# Mutating a minibinder against a Regulator of ribonuclease activity B domain-containing protein

The target is a Regulator of ribonuclease activity B domain-containing protein from Bacillota.

Target sequence: MRPETEAERAARHAATIQAFRALVDPAHPPREPFVLEQHFYAAEGGDVDGLAAALEERGFKVESLVYDPDNADRAWRLVAVRLELLEERRLLAVSDELDALARRFDAMYDGWLTHVPD

Starting binder: NEEEELLAHIMIVRVPNDRPGEVEVWHRNEEKLEKLLERFAPYAEEAELEDPDEDGWYTLRVKFR

Predicted structure:
Amino acid sequence: MRPETEAERAARHAATIQAFRALVDPAHPPREPFVLEQHFYAAEGGDVDGLAAALEERGFKVESLVYDPDNADRAWRLVAVRLELLEERRLLAVSDELDALARRFDAMYDGWLTHVPD
Amino acid sequence: NEEEELLAHIMIVRVPNDRPGEVEVWHRNEEKLEKLLERFAPYAEEAELEDPDEDGWYTLRVKFR
């Protein structure tokens, strides 16, 4: 997989920045880490086993790895979880790390999901 | 009933990479999403609160400026 361009990186960062700013009340910033699900796709030829191992080396738990033979371009869906502080700079740094990691294994980093008790 | 009470207090937030500036929020309680929509409205270009799915989850989709 080719390296990410600066324009692609900026677009990926924009998604996280907008969500963070919309969800975090600056008067009541979160003080505890949240479980973040990180989502990945890979085509048939993607090295999902390598990606899973690399994520586990970085403290993620691979929660699911699902195969769909009818969708060759996104045949694999991998979800990995880790506790993260909801801080903008940290989320952007993690996003950069995961995008680069996914590209090394011919996979695609597709953002994050979290559960918020209310 | 205990399961339903727990689910009524869970908000799920999804931030996909391939749609920059978009966020999806799921909740079993429509009023919670209506209040969140009010909070997001000053920052949103578009926002839509969808009818619930077959499992009772409402979806709020927001596209931020």
């Amino acid at each position: 997989m080719r390296p990410e361009t600066e324009a692609e990186r900026a677009a990926r960062h924009a998604a996280t920045i907008q969500a963070f700013r919309a969800l975090v009340d600056p008067a009541h910033p979160p003080r505890e880490p949240f479980v973040l699900e990180q989502h990945f796709y890979a085509a048939e030829g993607g090295d999902v086993d390598g990606l899973a191992a690399a994520l586990e080396e970085r403290g993620f738990k691979v929660e699911s790895l699902v195969y769909d033979p009818d969708n060759a371009d996104r045949a694999w869906r991998l979800v990995a979880v880790r506790l993260e502080l909801l801080e903008e700079r940290r989320l952007l740094a993690v996003s950069d790390e995961l995008d680069a990691l996914a590209r090394r294994f011919d996979a695609m980093y597709d953002g994050w999901l979290t559960h918020v008790p209310d | 009933n205990e399961e339903e009470e727990l689910l009524a207090h869970i908000m799920i937030v999804r931030v996909p990479n391939d749609r920059p500036g978009e966020v999806e929020v799921w909740h079993r309680n429509e009023e919670k999403l209506e209040k969140l929509l009010e909070r997001f409205a000053p920052y949103a270009e578009e926002a839509e609160l969808e009818d619930p799915d077959e499992d009772g989850w409402y979806t709020l989709r927001v596209k931020f400026r």

All structures and changes in binding described here come from computation, not experiment.

## 1. What do N17R and F40R do to the starting design?

They are predicted to impair binding, so the starting design remains the template, the best design so far. In it, binder Asn17 touches target Arg12 and Asp110 and hydrogen-bonds to the backbone of Tyr109, while binder Phe40 rests on target Ala22. Long, charged arginines may suit these sites poorly, but the candidate cannot be placed reliably, leaving its contacts unknown.

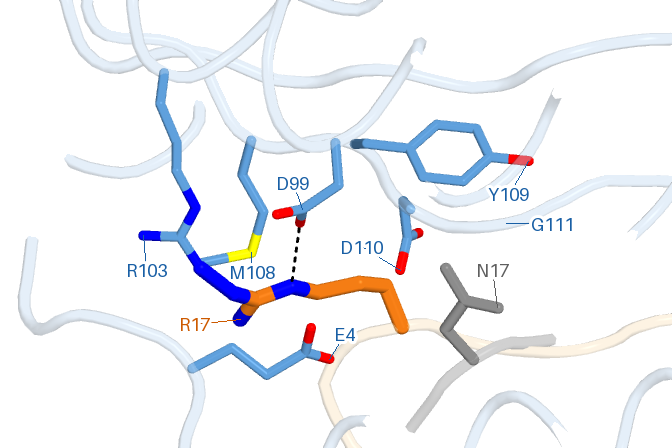
N17R near target Met108, Tyr109 and Asp110, with the old side chain gray, the new one orange and target residues blue. Only one of the repeated predictions is pictured each time, with dashes for its possible hydrogen bonds; the text follows the consensus of the predictions, so the two can differ.

## 2. How do I12Q, R14V, N17Q and V23E fare together?

The calculation strongly disfavors them, and the template stays. Polar side chains replace binder Ile12, which lies against target Leu113 and His115, and binder Val23, which meets target Ala19. Valine also cannot reproduce the salt bridge from binder Arg14 to target Asp110. Any of these changes, or the replacement of Asn17, could matter; the new binding geometry is uncertain.

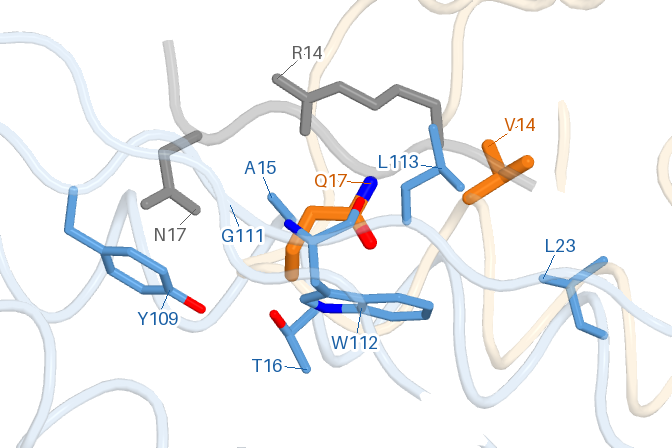
N17Q and R14V overlaid on the template's pose, with target Tyr109, Trp112 and Leu113.

## 3. What happens with R14K and R39I?

The modelled interaction gets weaker, and neither is kept. Binder Arg39 only grazes the target, whereas Arg14, besides its salt bridge, contacts target His39 and Leu113 and hydrogen-bonds to the backbones of Asp110 and Trp112. Lysine keeps the charge but lacks arginine's broad hydrogen-bonding group. That is a plausible cause, though no dependable model of the complex confirms it.

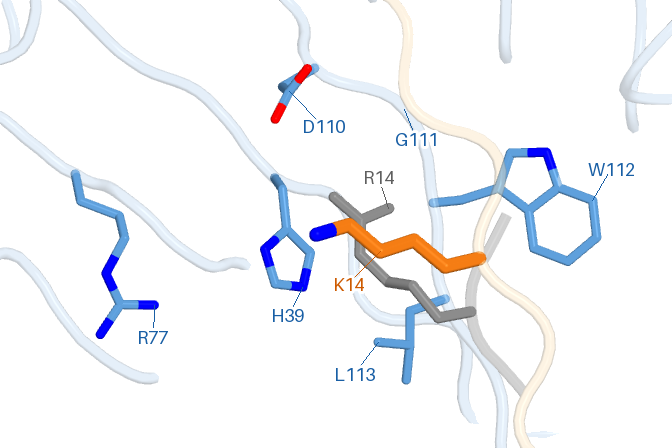
R14K among target His39, Asp110, Trp112 and Leu113.

## 4. What is the effect of V13N with H27Y?

The result is a predicted loss, leaving the template unchanged. Binder Val13 sits against target Leu23, a nonpolar neighbor that probably suits asparagine poorly. Binder His27 hydrogen-bonds to target Asp118, a link the longer tyrosine might disturb. The candidate's placement is too doubtful to tell.

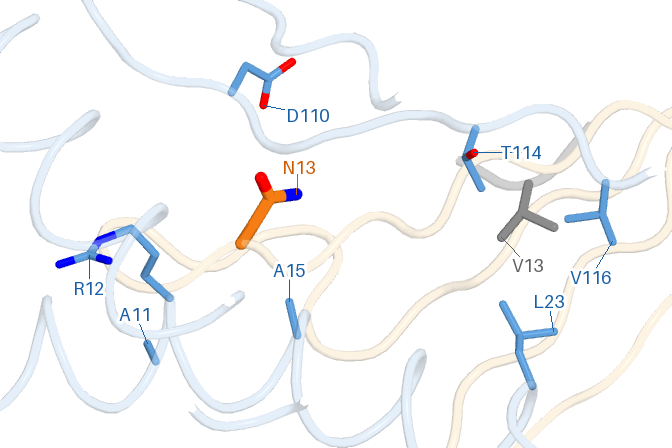
V13N superimposed on the template's pose, with target Leu23, Thr114 and Val116.

## 5. How does the calculation treat I12V and R39V?

Predicted binding is essentially unchanged, and the template stands. Valine at binder position 12 reaches target Leu113 and His115 as isoleucine does, suggesting that a smaller branched side chain suffices. Binder Val39 gives up arginine's faint contact with target Ala22 and Val24.

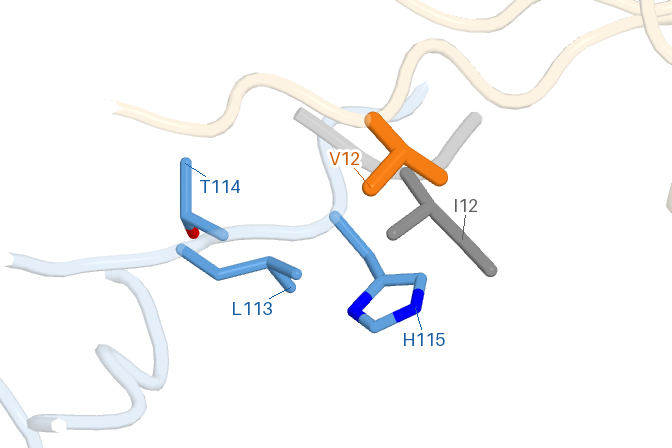
I12V beside target Leu113, Thr114 and His115.

## 6. What does V13L do alone?

It is predicted to improve binding and enters the template. Binder Leu13 keeps the backbone hydrogen bond to target Thr114 and the contact with Leu23, and it also reaches Ala19 and Trp112. A closer fit to this nonpolar patch may explain the gain here, though that need not mean that size itself is rewarded.

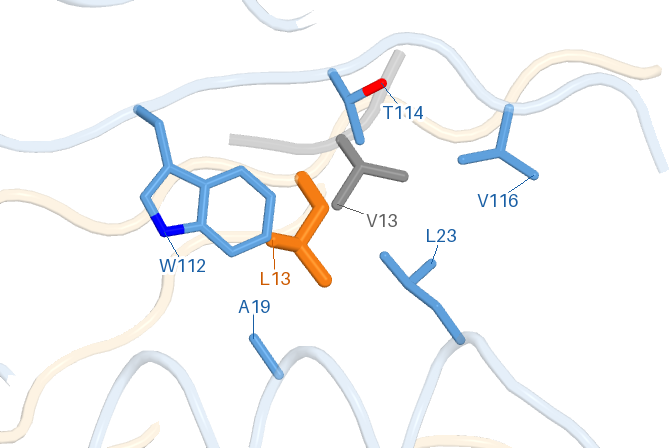
V13L with target Ala19, Leu23, Trp112 and Thr114.

## 7. What follows from L13A and F40H?

A large predicted loss follows, and both are dropped. Alanine is probably too short to span target Ala19, Leu23 and Trp112 as binder Leu13 does. Histidine puts a more polar ring where binder Phe40 meets target Ala22. No trustworthy bound arrangement emerges, and the two effects cannot be separated.

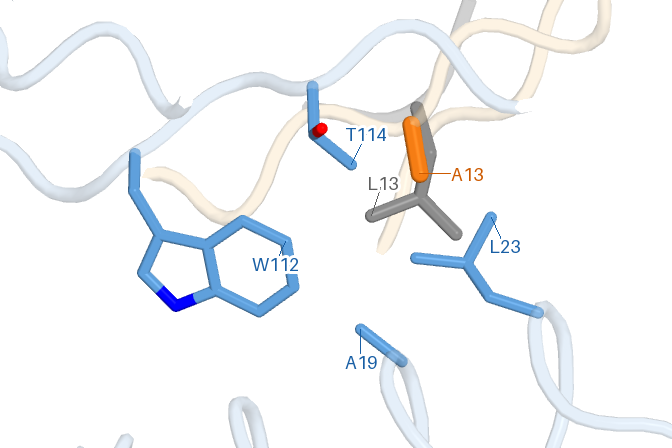
L13A facing target Ala19, Leu23 and Trp112.

## 8. Where do L13V and R39K lead?

The modelled interaction stays about level, so the template keeps Leu13 and Arg39. Binder Val13 touches target Leu23 and Trp112 but not Ala19. Binder Lys39 only brushes target Arg21 and Ala22, whose backbones accept hydrogen bonds from Arg39 in this template. A new contact between binder Lys32 and target Asp118 may offset these losses.

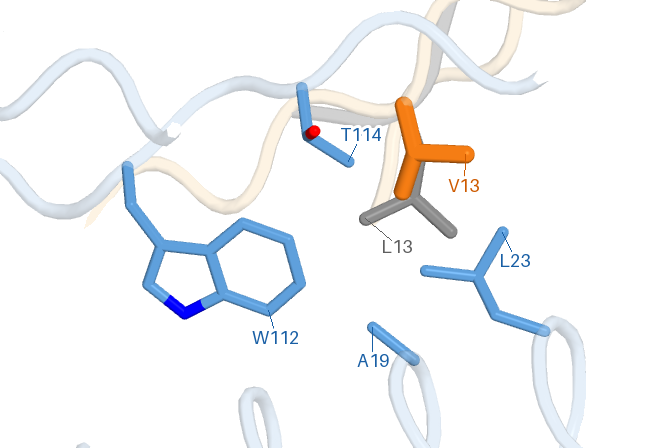
L13V next to target Ala19, Leu23 and Trp112.

## 9. How do L6Y and D18S affect the interface?

The pair is favored by the calculation, and this candidate becomes the template. Binder Asp18 forms a salt bridge with target Arg74 but sits near the similarly negative Asp110. Ser18 gives up the bridge, keeps the backbone hydrogen bond to Asp110 and also bonds to it through its side chain. Relief of repulsion is a reasonable explanation, although the mutations are not tested separately. Binder position 6 has no lasting target contact before or after, while binder Ile10 gains one with target Pro117.

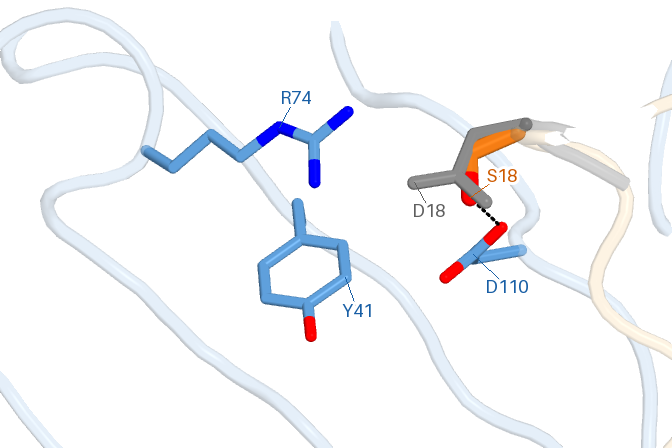
D18S near target Tyr41, Arg74 and Asp110.

## 10. What comes of P20D and G21L?

The modelled interaction gets much weaker, and the template is retained. Both binder loop residues originally skim target Ala11, with Gly21 also near Ala15. Leu21 now presses against both alanines and Asp20 makes no stable contact, but the binder sits differently on the target. Proline and glycine have unusual backbone preferences, so replacing them may reshape the loop.

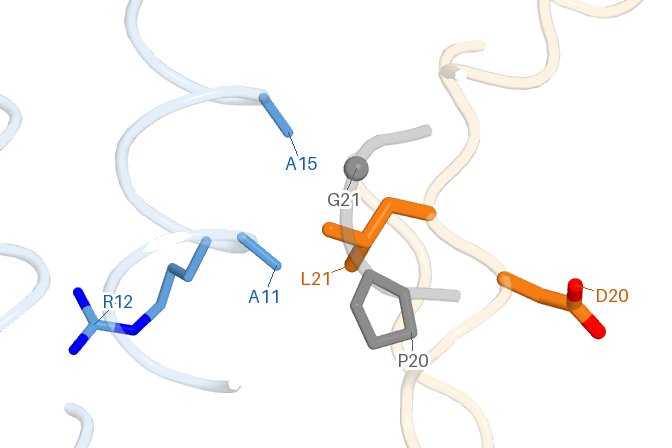
G21L and P20D by target Ala11, Arg12 and Ala15.

## 11. How does the binder respond to R14E and V15E?

These mutations are predicted to impair binding severely and are discarded. Binder position 14 turns negative where arginine pairs with target Asp110, which probably exchanges attraction for repulsion. Another charge replaces binder Val15, which nestles against nonpolar target Ala15 and Trp112. This reasoning rests on the template, since the candidate's position is unresolved.

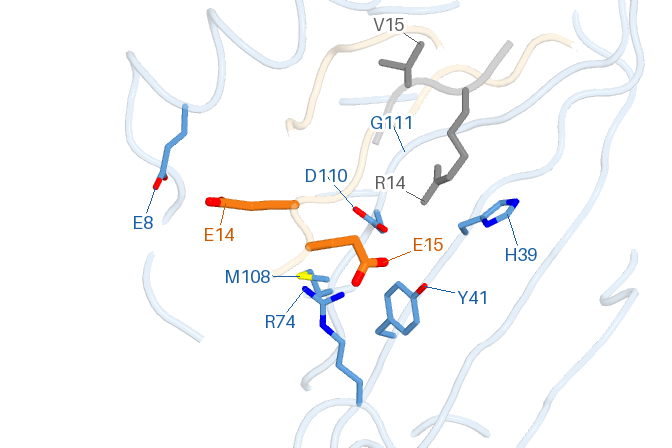
V15E and R14E laid over the template's pose, with target His39, Arg74 and Asp110.

## 12. What about I12L, R14N, E22Q and R39Y?

This candidate is heavily disfavored by the calculation and set aside. Asparagine cannot supply binder Arg14's salt bridge to target Asp110, and tyrosine may lose binder Arg39's hydrogen bonds to the target backbone. Binder Leu12 changes the shape offered to target Leu113 and His115, while binder Glu22 has only a marginal contact to lose. Without a reliable structure, Arg14's removal is merely the leading suspect.

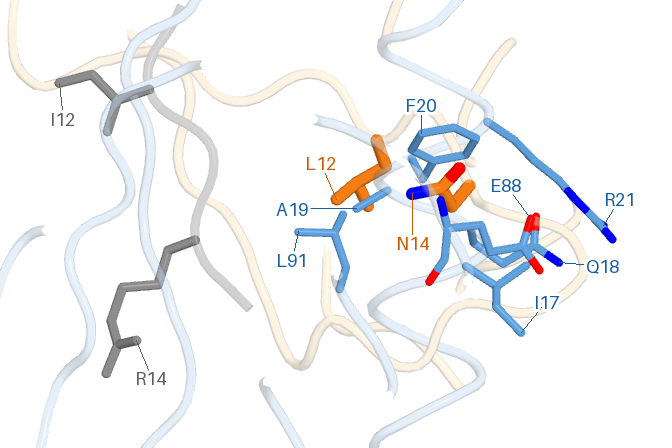
R14N and I12L overlaid on the template's pose, with target Gln18, Ala19 and Arg21.

## 13. What does P16L do by itself?

It brings a predicted loss, so the template keeps proline. Either residue at binder position 16 makes only glancing contact with target Asp110, while elsewhere binder His9 stops resting against target Asp118. The contacts at the mutated site do not explain the result.

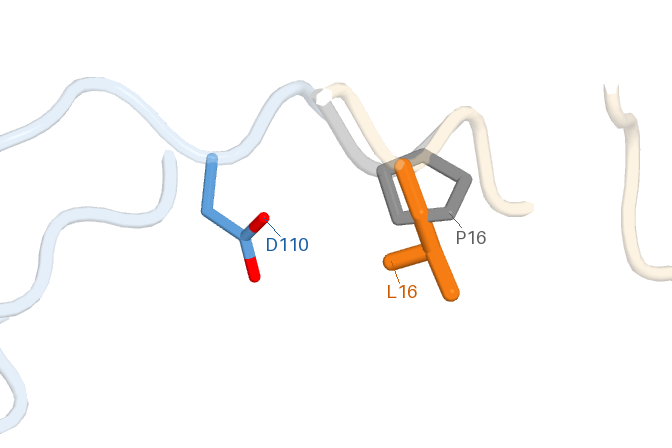
P16L alongside target Asp110.

## 14. How do V15L and S18I compare with the template?

The predicted loss is large, and neither is carried forward. Isoleucine lacks the hydroxyl through which binder Ser18 bonds to target Asp110. Leucine may crowd the space that binder Val15 fills beside target Ala15 and Trp112. Both are inferences, as the calculation finds no convincing way to seat this candidate.

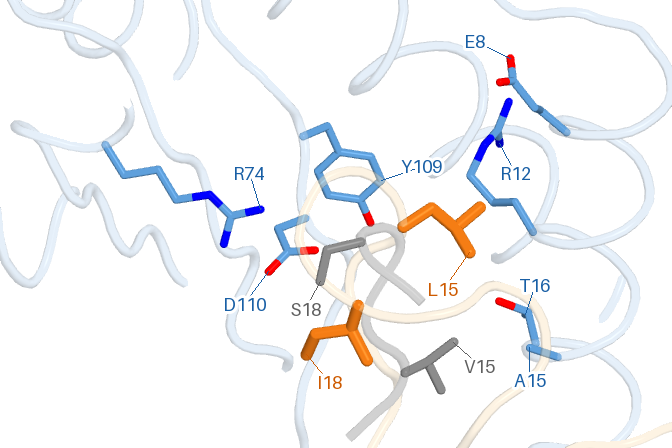
V15L and S18I superimposed on the template's pose, with target Ala15, Arg74 and Asp110.

## 15. What results from I10T and Y43N?

The modelled interaction gets stronger, and both mutations join the template. Binder Thr10 stays against target His115 but loses isoleucine's contact with Pro117. Binder Asn43 settles against target Gln18, whereas tyrosine only grazes Gln18 and Arg21. Small polar side chains may suit these polar neighbors, but neither mutation can be credited alone.

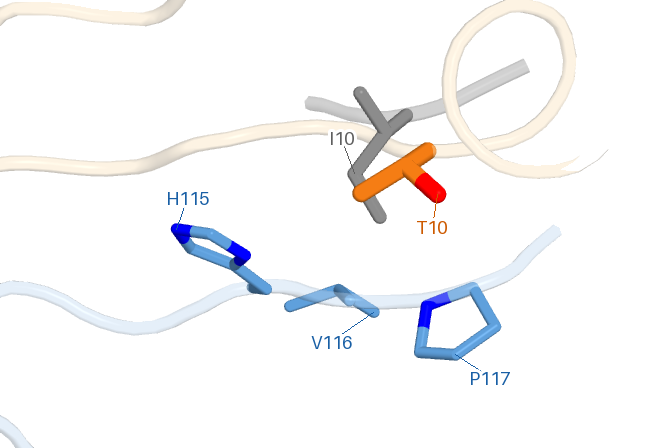
I10T with target His115, Val116 and Pro117.

## 16. What happens when L13V is paired with F40A?

The calculation shows no clear preference, so the template holds. Binder Val13 keeps target Leu23 but loses Ala19 and Trp112, and binder positions 39 and 40 no longer lean on target Ala22. New contacts may compensate: binder Tyr6 hydrogen-bonds to target His115, binder Arg14 bonds to the backbone of target Trp112, and binder Val23 meets target Ala19.

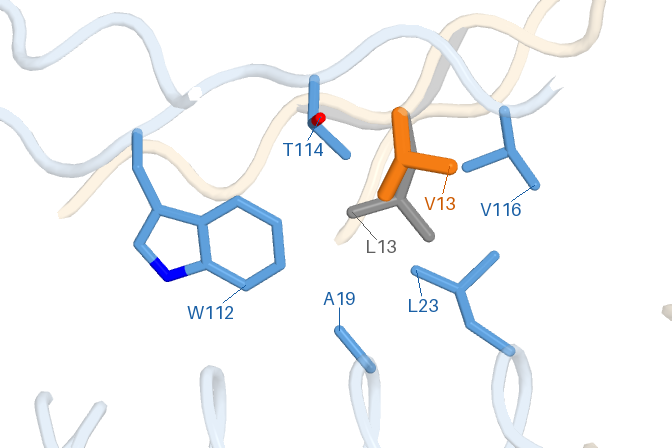
L13V among target Ala19, Leu23, Trp112 and Val116.

## 17. How does L13W fare?

Predicted binding is about the same, and leucine stays. Binder Trp13 retains target Leu23 and the backbone bond to Thr114, trading Ala19 and Trp112 for Ala22 and Val116. Binder Tyr6 and Trp26 gain contacts with target His115 and Leu113, respectively, while binder Arg39 and Asn43 lose theirs with target Arg21 and Gln18. The exchanges appear to balance.

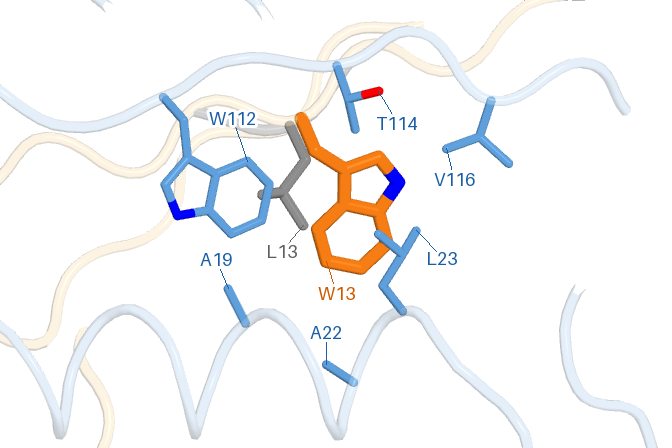
L13W near target Ala22, Leu23, Trp112 and Val116.

## 18. What do P16L, E22W, R28K and R39V do together?

They give a predicted gain, and all are adopted. Binder Leu16 and Trp22, like their predecessors, only brush target Asp110 and Ala15, respectively, and position 28 still has no persistent contact. Binder Val39 loses arginine's interactions with target Arg21 and Ala22, while binder Tyr6 gains a hydrogen bond to target His115. These contacts do not clearly explain the gain. P16L alone is disfavored in an earlier template, so its effect may be outweighed or depend on context.

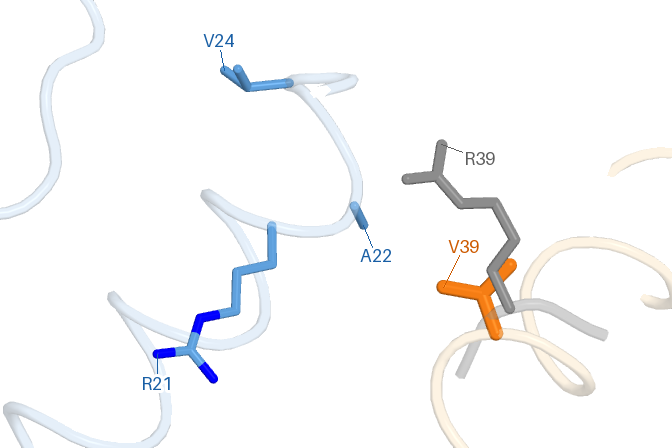
R39V beside target Arg21, Ala22 and Val24.

## Which design comes out best?

Candidate 18 does, with a confidently modelled interface and far better predicted binding than the start. It carries L6Y, I10T, V13L, P16L, D18S, E22W, R28K, R39V and Y43N.

Its sequence: NEEEEYLAHTMILRVLNSRPGWVEVWHKNEEKLEKLLEVFAPNAEEAELEDPDEDGWYTLRVKFR

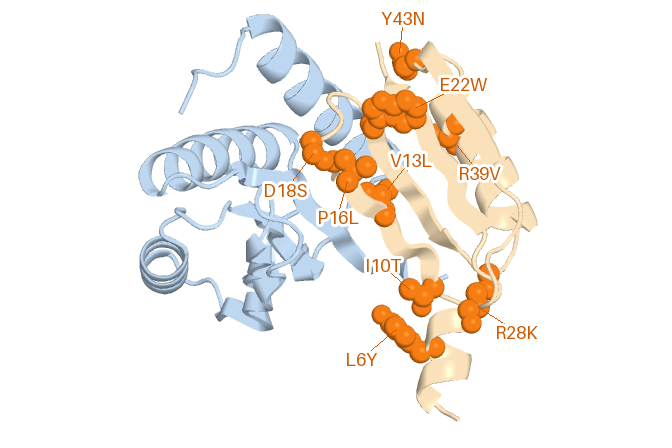
The whole final complex, with the target pale blue, the binder pale orange and side chains that differ from the start as orange spheres.

## What does this target want from a binder?

The predictions favor a binder strand whose backbone pairs with the target's, joining binder positions 11, 13 and 15 to target Val116, Thr114 and Trp112. Along it, position 12 suits isoleucine or valine against target Leu113 and His115. Position 13 suits a hydrophobic side chain near target Leu23: leucine is favored over valine in the direct comparison, though tryptophan, and valine alongside other mutations, come out level with it. Binder Arg14, paired with target Asp110, and Val15, against target Ala15 and Trp112, are best retained. Every candidate replacing either is disfavored, although each carries more than one mutation.

Beyond the strand, the predictions favor small, neutral hydrogen-bonding residues, binder Asn17 and Ser18, near target Tyr109 and Asp110. The best design also presents Tyr6 and Thr10 to target His115, His27 to target Asp118, and Asn43 to target Gln18. Binder Arg39 and Phe40 appear replaceable in some combinations.

The disfavored candidates, mostly combinations, argue against alanine or asparagine at binder position 13, acidic residues at 14, 15 or 23, larger side chains at 15, 17 or 18, and replacing the loop's Pro20 and Gly21 together.